Nanobody variants against a DUF6894 domain-containing protein

The starting nanobody had no settled placement on its target, a DUF6894 domain-containing protein from the Rhizobium/Agrobacterium group. All structures here were computer models, and every effect on binding was predicted from them rather than measured.

Target sequence: MVKYFLNVDLKDGFIPDTEGLDFLNLERATAEVISGMRDIIVEHIQQGETLALRAISITDDAGHLISIVTLADAVNGFLPGIKVSGLG

Starting nanobody: QLQLVESGGGLVQPGGSLRLSCEASGFPVSTKIMYWYRQAPGKQRELVAFINPEGDTGYADSVKGRFTISRDNAKNTVYLQMNSLRPEDTAIYYCAKGRLYDLKFSYYWGKGTPVTVSS

Numbering runs sequentially along each chain and follows no antibody scheme. Substitutions are always in the nanobody, and each candidate was compared with the parent sequence, the best design up to that point.

1. G58->E + G98->I was predicted to boost binding greatly. The nanobody now took up a defined pose, with I98 in CDR3 lying against target L21, F23 and E32, while E58 in CDR2 found no lasting partner. The new hydrophobic contact seemed the likelier cause, though the substitutions were not tested separately. Both were carried forward.

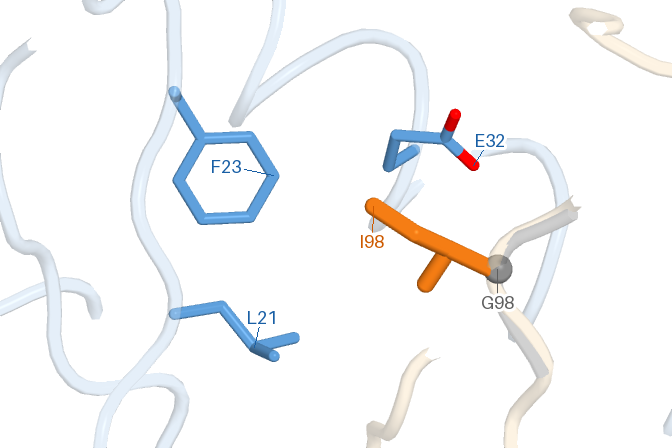
G98->I beside target L21, F23 and E32, with the old side chain gray, the new one orange and target residues blue. Throughout, dashed lines are the polar contacts of just the one model drawn; only those that persist from model to model count as bonds in the text.

2. Y107->L in CDR3 ranked better and was kept. Leucine covered target L21 as tyrosine had, but nanobody Y35 moved its hydrogen bond from target E32 to the backbone of D22. Nanobody I33 and L47 also reached target F23 and D22, respectively. The smaller side chain may have eased the fit along this strand, outweighing losses such as the salt bridge from nanobody K104 to target E19.

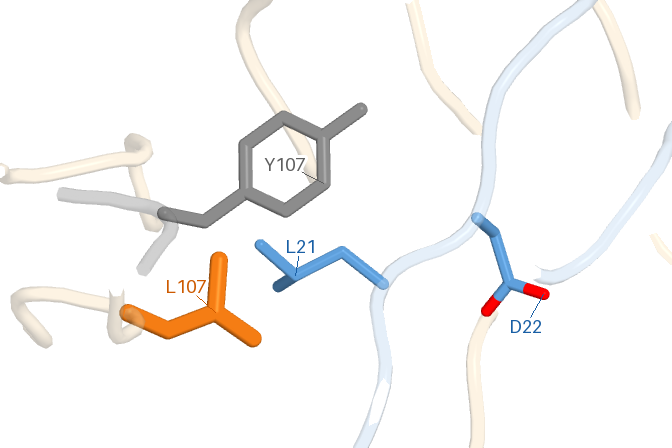
Y107->L with target L21 and D22.

3. With Y35->H in CDR1, the candidate came out behind in the prediction. Histidine hydrogen-bonded to target E32 instead of the D22 backbone, and the pose shifted. Nanobody K32 lost its hydrogen bond to target S35, and nanobody I33 and L47 left target F23 and D22. The shorter ring probably could not span the same gap as tyrosine.

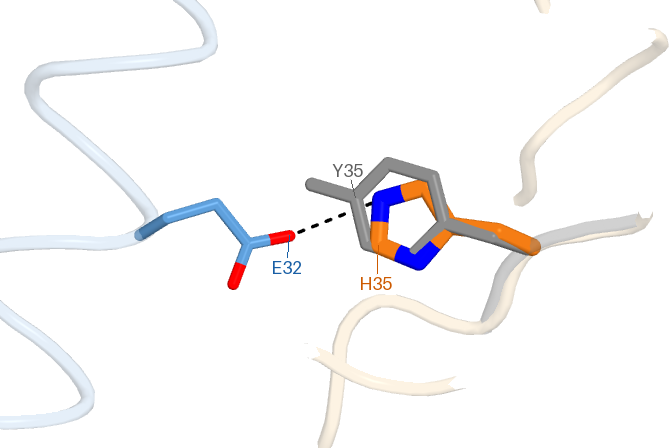
Y35->H near target E32, with the old nanobody laid onto the new pose.

4. I33->M + Y35->V ranked far worse. In CDR1, methionine retained target E32 but let go of F23, and valine, with no hydroxyl for the target D22 backbone, made no stable contact. Nanobody F50 also came away from target M1 and F23. The whole patch appeared to loosen, and either substitution could have contributed.

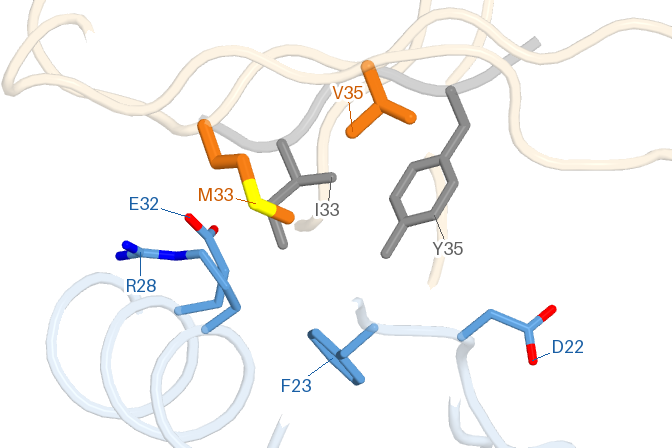
I33->M + Y35->V with target D22, F23, R28 and E32.

5. N52->D in CDR2 came out ahead in the prediction and entered the parent sequence. Asparagine had simply rested against R28 on the target helix, whereas aspartate, nearly identical in shape, added a salt bridge. Nanobody D56 also replaced E54 as a partner for that arginine. Negative charge placed close to target R28 was the likely benefit.

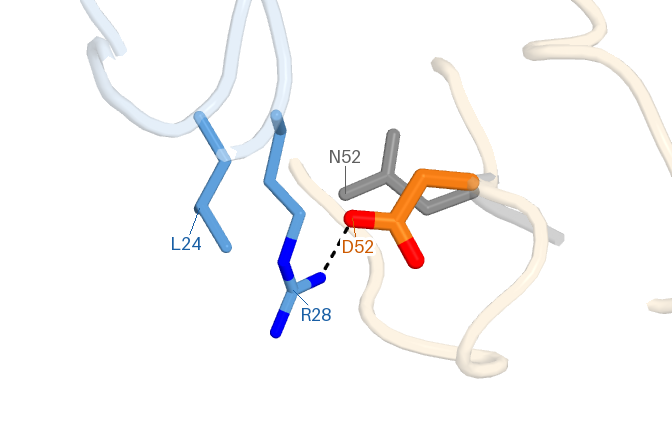
N52->D beside target L24 and R28.

6. F50->P + F105->N was predicted to diminish binding sharply. In CDR2, F50 had spread across target M1, D22, F23 and L24, of which proline reached only L24. In CDR3, F105 had nestled among target L6, V33 and I56, while asparagine hydrogen-bonded to the L6 backbone and leaned on D17. The pose shifted, and nanobody L100 and L103 lost their hydrophobic partners. The new polar contact apparently could not repay the loss of both rings.

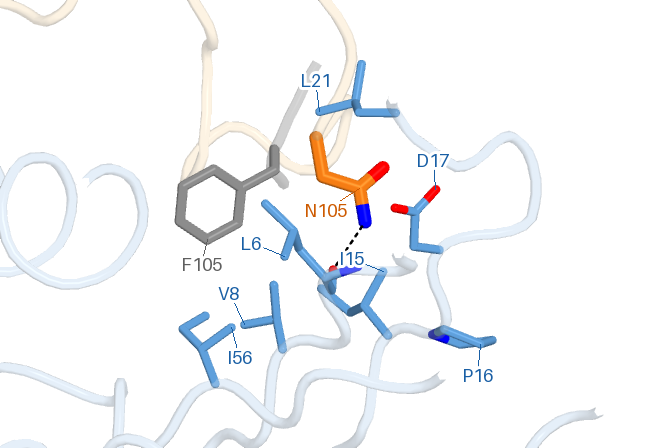
F105->N among target residues including L6, D17 and I56.

7. The candidate carrying L100->H + F105->R ranked worse. Histidine preserved the leucine's contacts with target G36 and I40, but arginine left the cluster of target L6, V33 and I56 and only grazed E19. This again suggested that position 105 needed a nonpolar side chain, although the histidine may have carried a cost too.

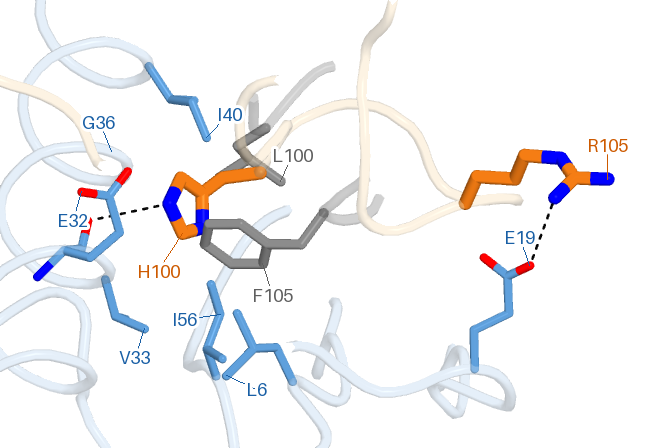
L100->H + F105->R with target L6, E19, V33, G36, I40 and I56.

8. I98->V + L103->H left the prediction essentially level, so the parent sequence stood. Valine still met target L21 and E32 but fell short of F23. Further along CDR3, histidine kept the leucine's contact with target L10 and added I15. Either both substitutions were tolerated, or a loss at one offset a gain at the other.

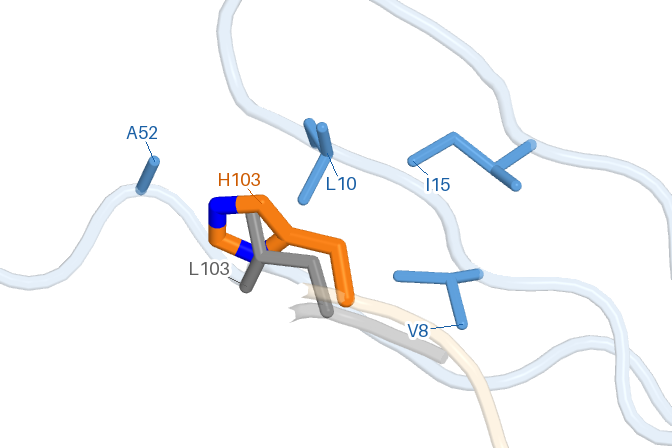
L103->H near target V8, L10, I15 and A52.

9. I33->W was predicted to diminish binding. Isoleucine had touched target F23 and E32, with a backbone hydrogen bond to the latter. Tryptophan lay against target A31 and E32 without that bond, and nanobody Y35, L47 and F50 all parted from target D22. The bulky indole probably propped the nanobody away from that strand.

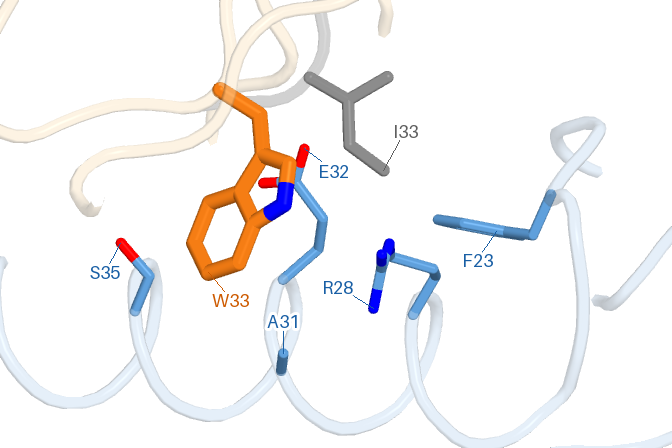
I33->W with target F23, R28, A31, E32 and S35.

10. I98->R came out far behind in the prediction. Arginine still lay along target L21 and E32, but the F23 contact disappeared, as did the backbone hydrogen bond from nanobody I33 to target E32. No salt bridge formed with that glutamate, so the likely penalty was an unpaired charge in a largely hydrophobic spot.

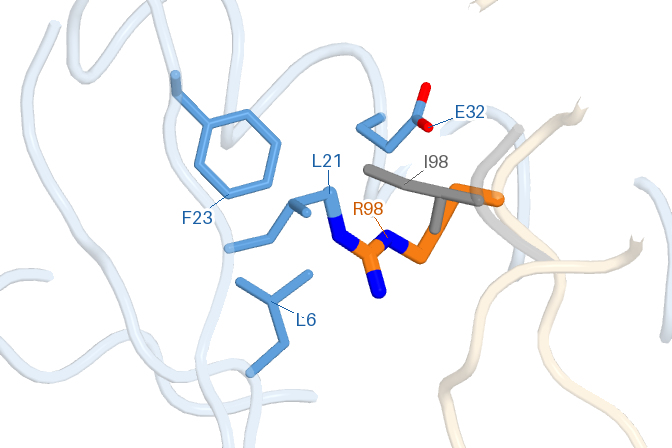
I98->R beside target L6, L21, F23 and E32.

11. Together, K32->H + D56->N ranked worse. The CDR1 lysine had made a hydrogen bond to target S35 and a salt bridge to D39, whereas histidine offered just a hydrogen bond to D39. In CDR2, asparagine gave up the aspartate's contact with target L24 and its salt bridge to R28. Poorer charge pairing along the helix plausibly explained the decline.

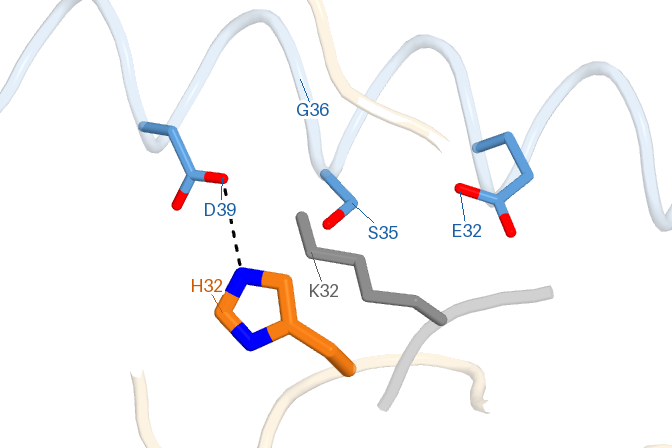
K32->H with target E32, S35, G36 and D39.

12. D56->W put the candidate behind in the prediction. Tryptophan stayed against target L24 but could not form the salt bridge to R28, and nanobody E58 lost touch with target M1. Nanobody E54 paired with the arginine instead, which apparently did not make up the difference.

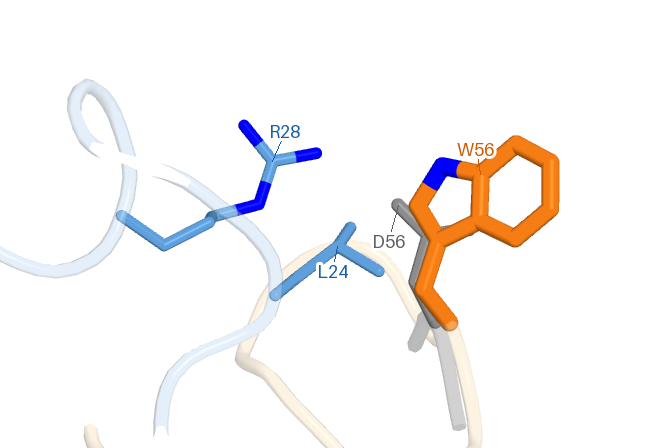
D56->W next to target L24 and R28.

13. I33->K + D52->Q ranked far worse, and no reliable pose remained. In the parent sequence, I33 had sat against target F23 and E32, and D52 had paired with target R28. Adding a positive charge while removing a negative one near that arginine could have been disruptive, but there were no dependable new contacts to confirm it.

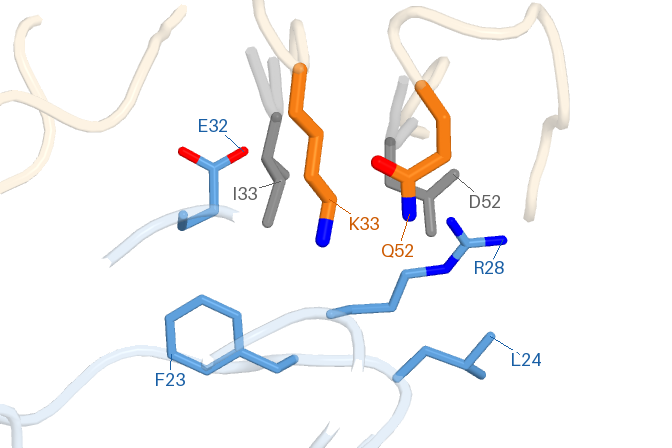
I33->K + D52->Q with target F23, L24, R28 and E32.

14. L107->S was predicted to diminish binding. Serine scarcely reached target L21, which leucine had covered, and nanobody I33 lost both target F23 and its backbone hydrogen bond to target E32. A small polar side chain seemed a poor partner for the target's leucine.

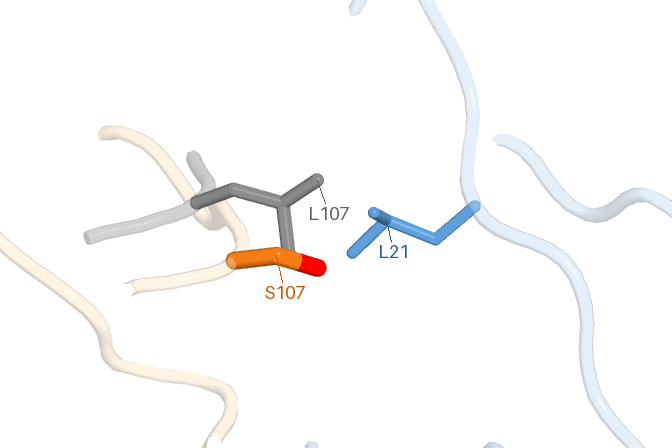
L107->S beside target L21.

15. With D56->N + L103->G, the candidate fell far behind in the prediction. Asparagine held on to target L24 but ceded the R28 salt bridge to nanobody E54. Glycine lost target L10 and merely brushed V8 and I15, and it may also have made CDR3 floppier. The costs of the lost charge and the lost hydrophobic contact could not be separated.

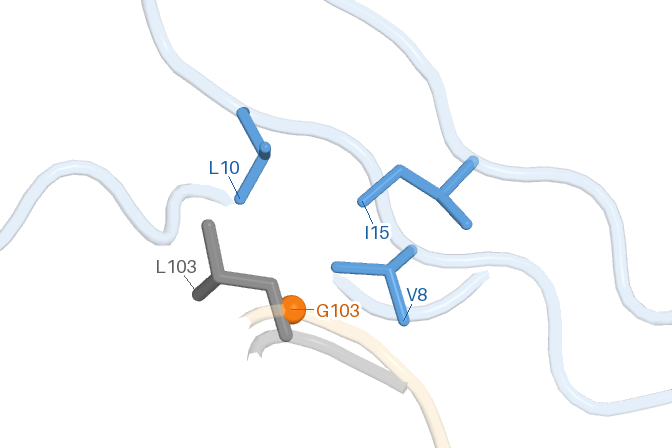
L103->G near target V8, L10 and I15.

16. F50->K on its own ranked far worse. The ring's broad contact with target M1, D22, F23 and L24 gave way to a lysine pressed against target R28. Like-charge repulsion probably compounded the lost packing, even though nanobody E58 gained a salt bridge to the same arginine.

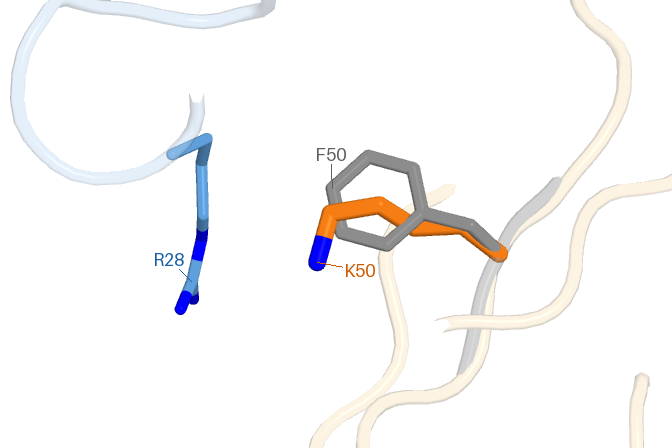
F50->K near target R28, with the old nanobody laid onto the new pose.

17. I33->T + L107->F was predicted to boost binding, and both substitutions joined the parent sequence. Threonine left target F23 and only skimmed E32, while phenylalanine took over the contact with target L21. The pose shifted, with nanobody Y35 bonding to target E32 instead of the D22 backbone and nanobody F50 settling against target R28. Similar rearrangements had appeared in poorer candidates, so the contacts did not readily explain the gain or assign it to either substitution.

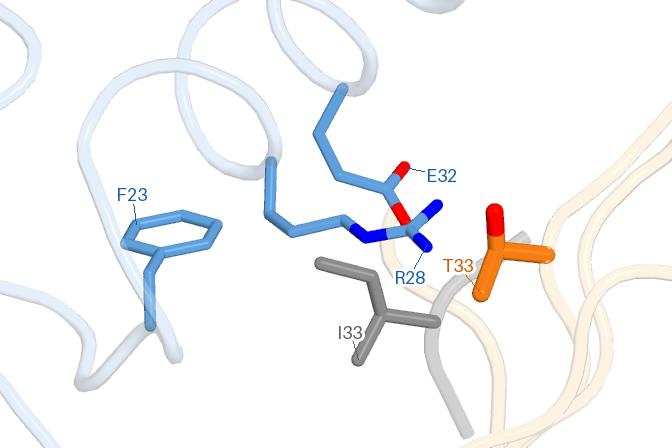
I33->T with target F23, R28 and E32.

18. L100->F + D102->Y ranked about the same and was not retained. Phenylalanine kept the leucine's contacts with target G36 and I40 and extended to V8, while position 102 had no consistent partner as either aspartate or tyrosine. There appeared to be room for a ring at 100, but the pair brought no net advantage.

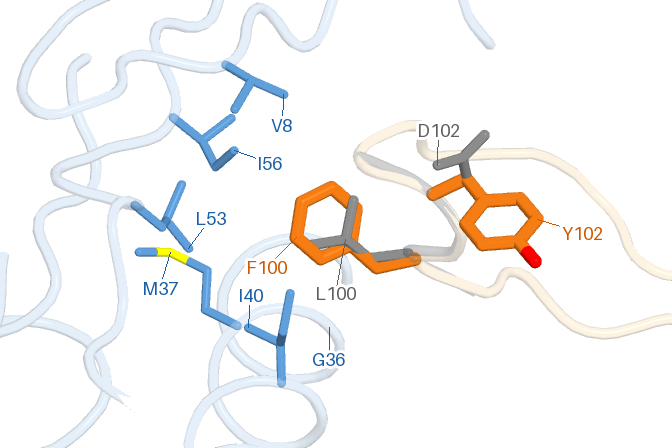
L100->F + D102->Y among target residues including V8, G36 and I40.

19. F107->W came out behind in the prediction. Tryptophan still covered target L21, but nanobody I98 lost its own contact with that leucine. The larger ring may have crowded its neighbor, at a cost that new contacts elsewhere with target S35 and L24 did not recover.

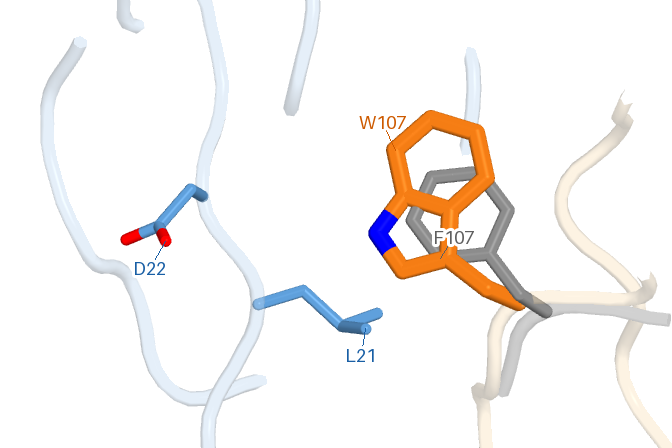
F107->W beside target L21 and D22.

The best design overall was candidate 17, which differed from the start by I33->T + N52->D + G58->E + G98->I + Y107->F. It ranked far better than the starting nanobody, and its interface was predicted with confidence.

Final nanobody: QLQLVESGGGLVQPGGSLRLSCEASGFPVSTKTMYWYRQAPGKQRELVAFIDPEGDTEYADSVKGRFTISRDNAKNTVYLQMNSLRPEDTAIYYCAKIRLYDLKFSFYWGKGTPVTVSS

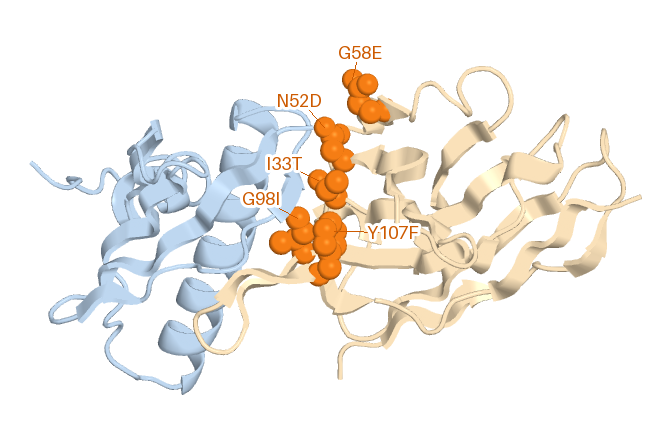
The whole final complex, with the target pale blue, the nanobody pale orange and side chains that differ from the start as orange spheres.

The predictions favored a binder whose CDR3 laid hydrophobic side chains across the target's strands and helix. Nanobody I98 met target L21, F23 and E32, and nanobody F105 sat among target L6, V33 and I56. Leucine at 100 covered target G36 and I40, and leucine at 103 covered target L10 and I15. At 107, against target L21, leucine fared better than tyrosine or serine, and phenylalanine, which arrived with threonine at 33, fared better than tryptophan.

Around that core, they favored matching the target's charges: aspartates at 52 and 56 near target R28, and lysine at 32 for target D39. In the final model, nanobody K104 also paired with target D17 and E19, nanobody Y35 hydrogen-bonded to target E32, and nanobody F50 lay against target R28. Single substitutions argued against positive charge at 50 or 98, tryptophan at 33 or 56, and histidine at 35. Paired ones suggested also avoiding polar residues at 105 and glycine at 103.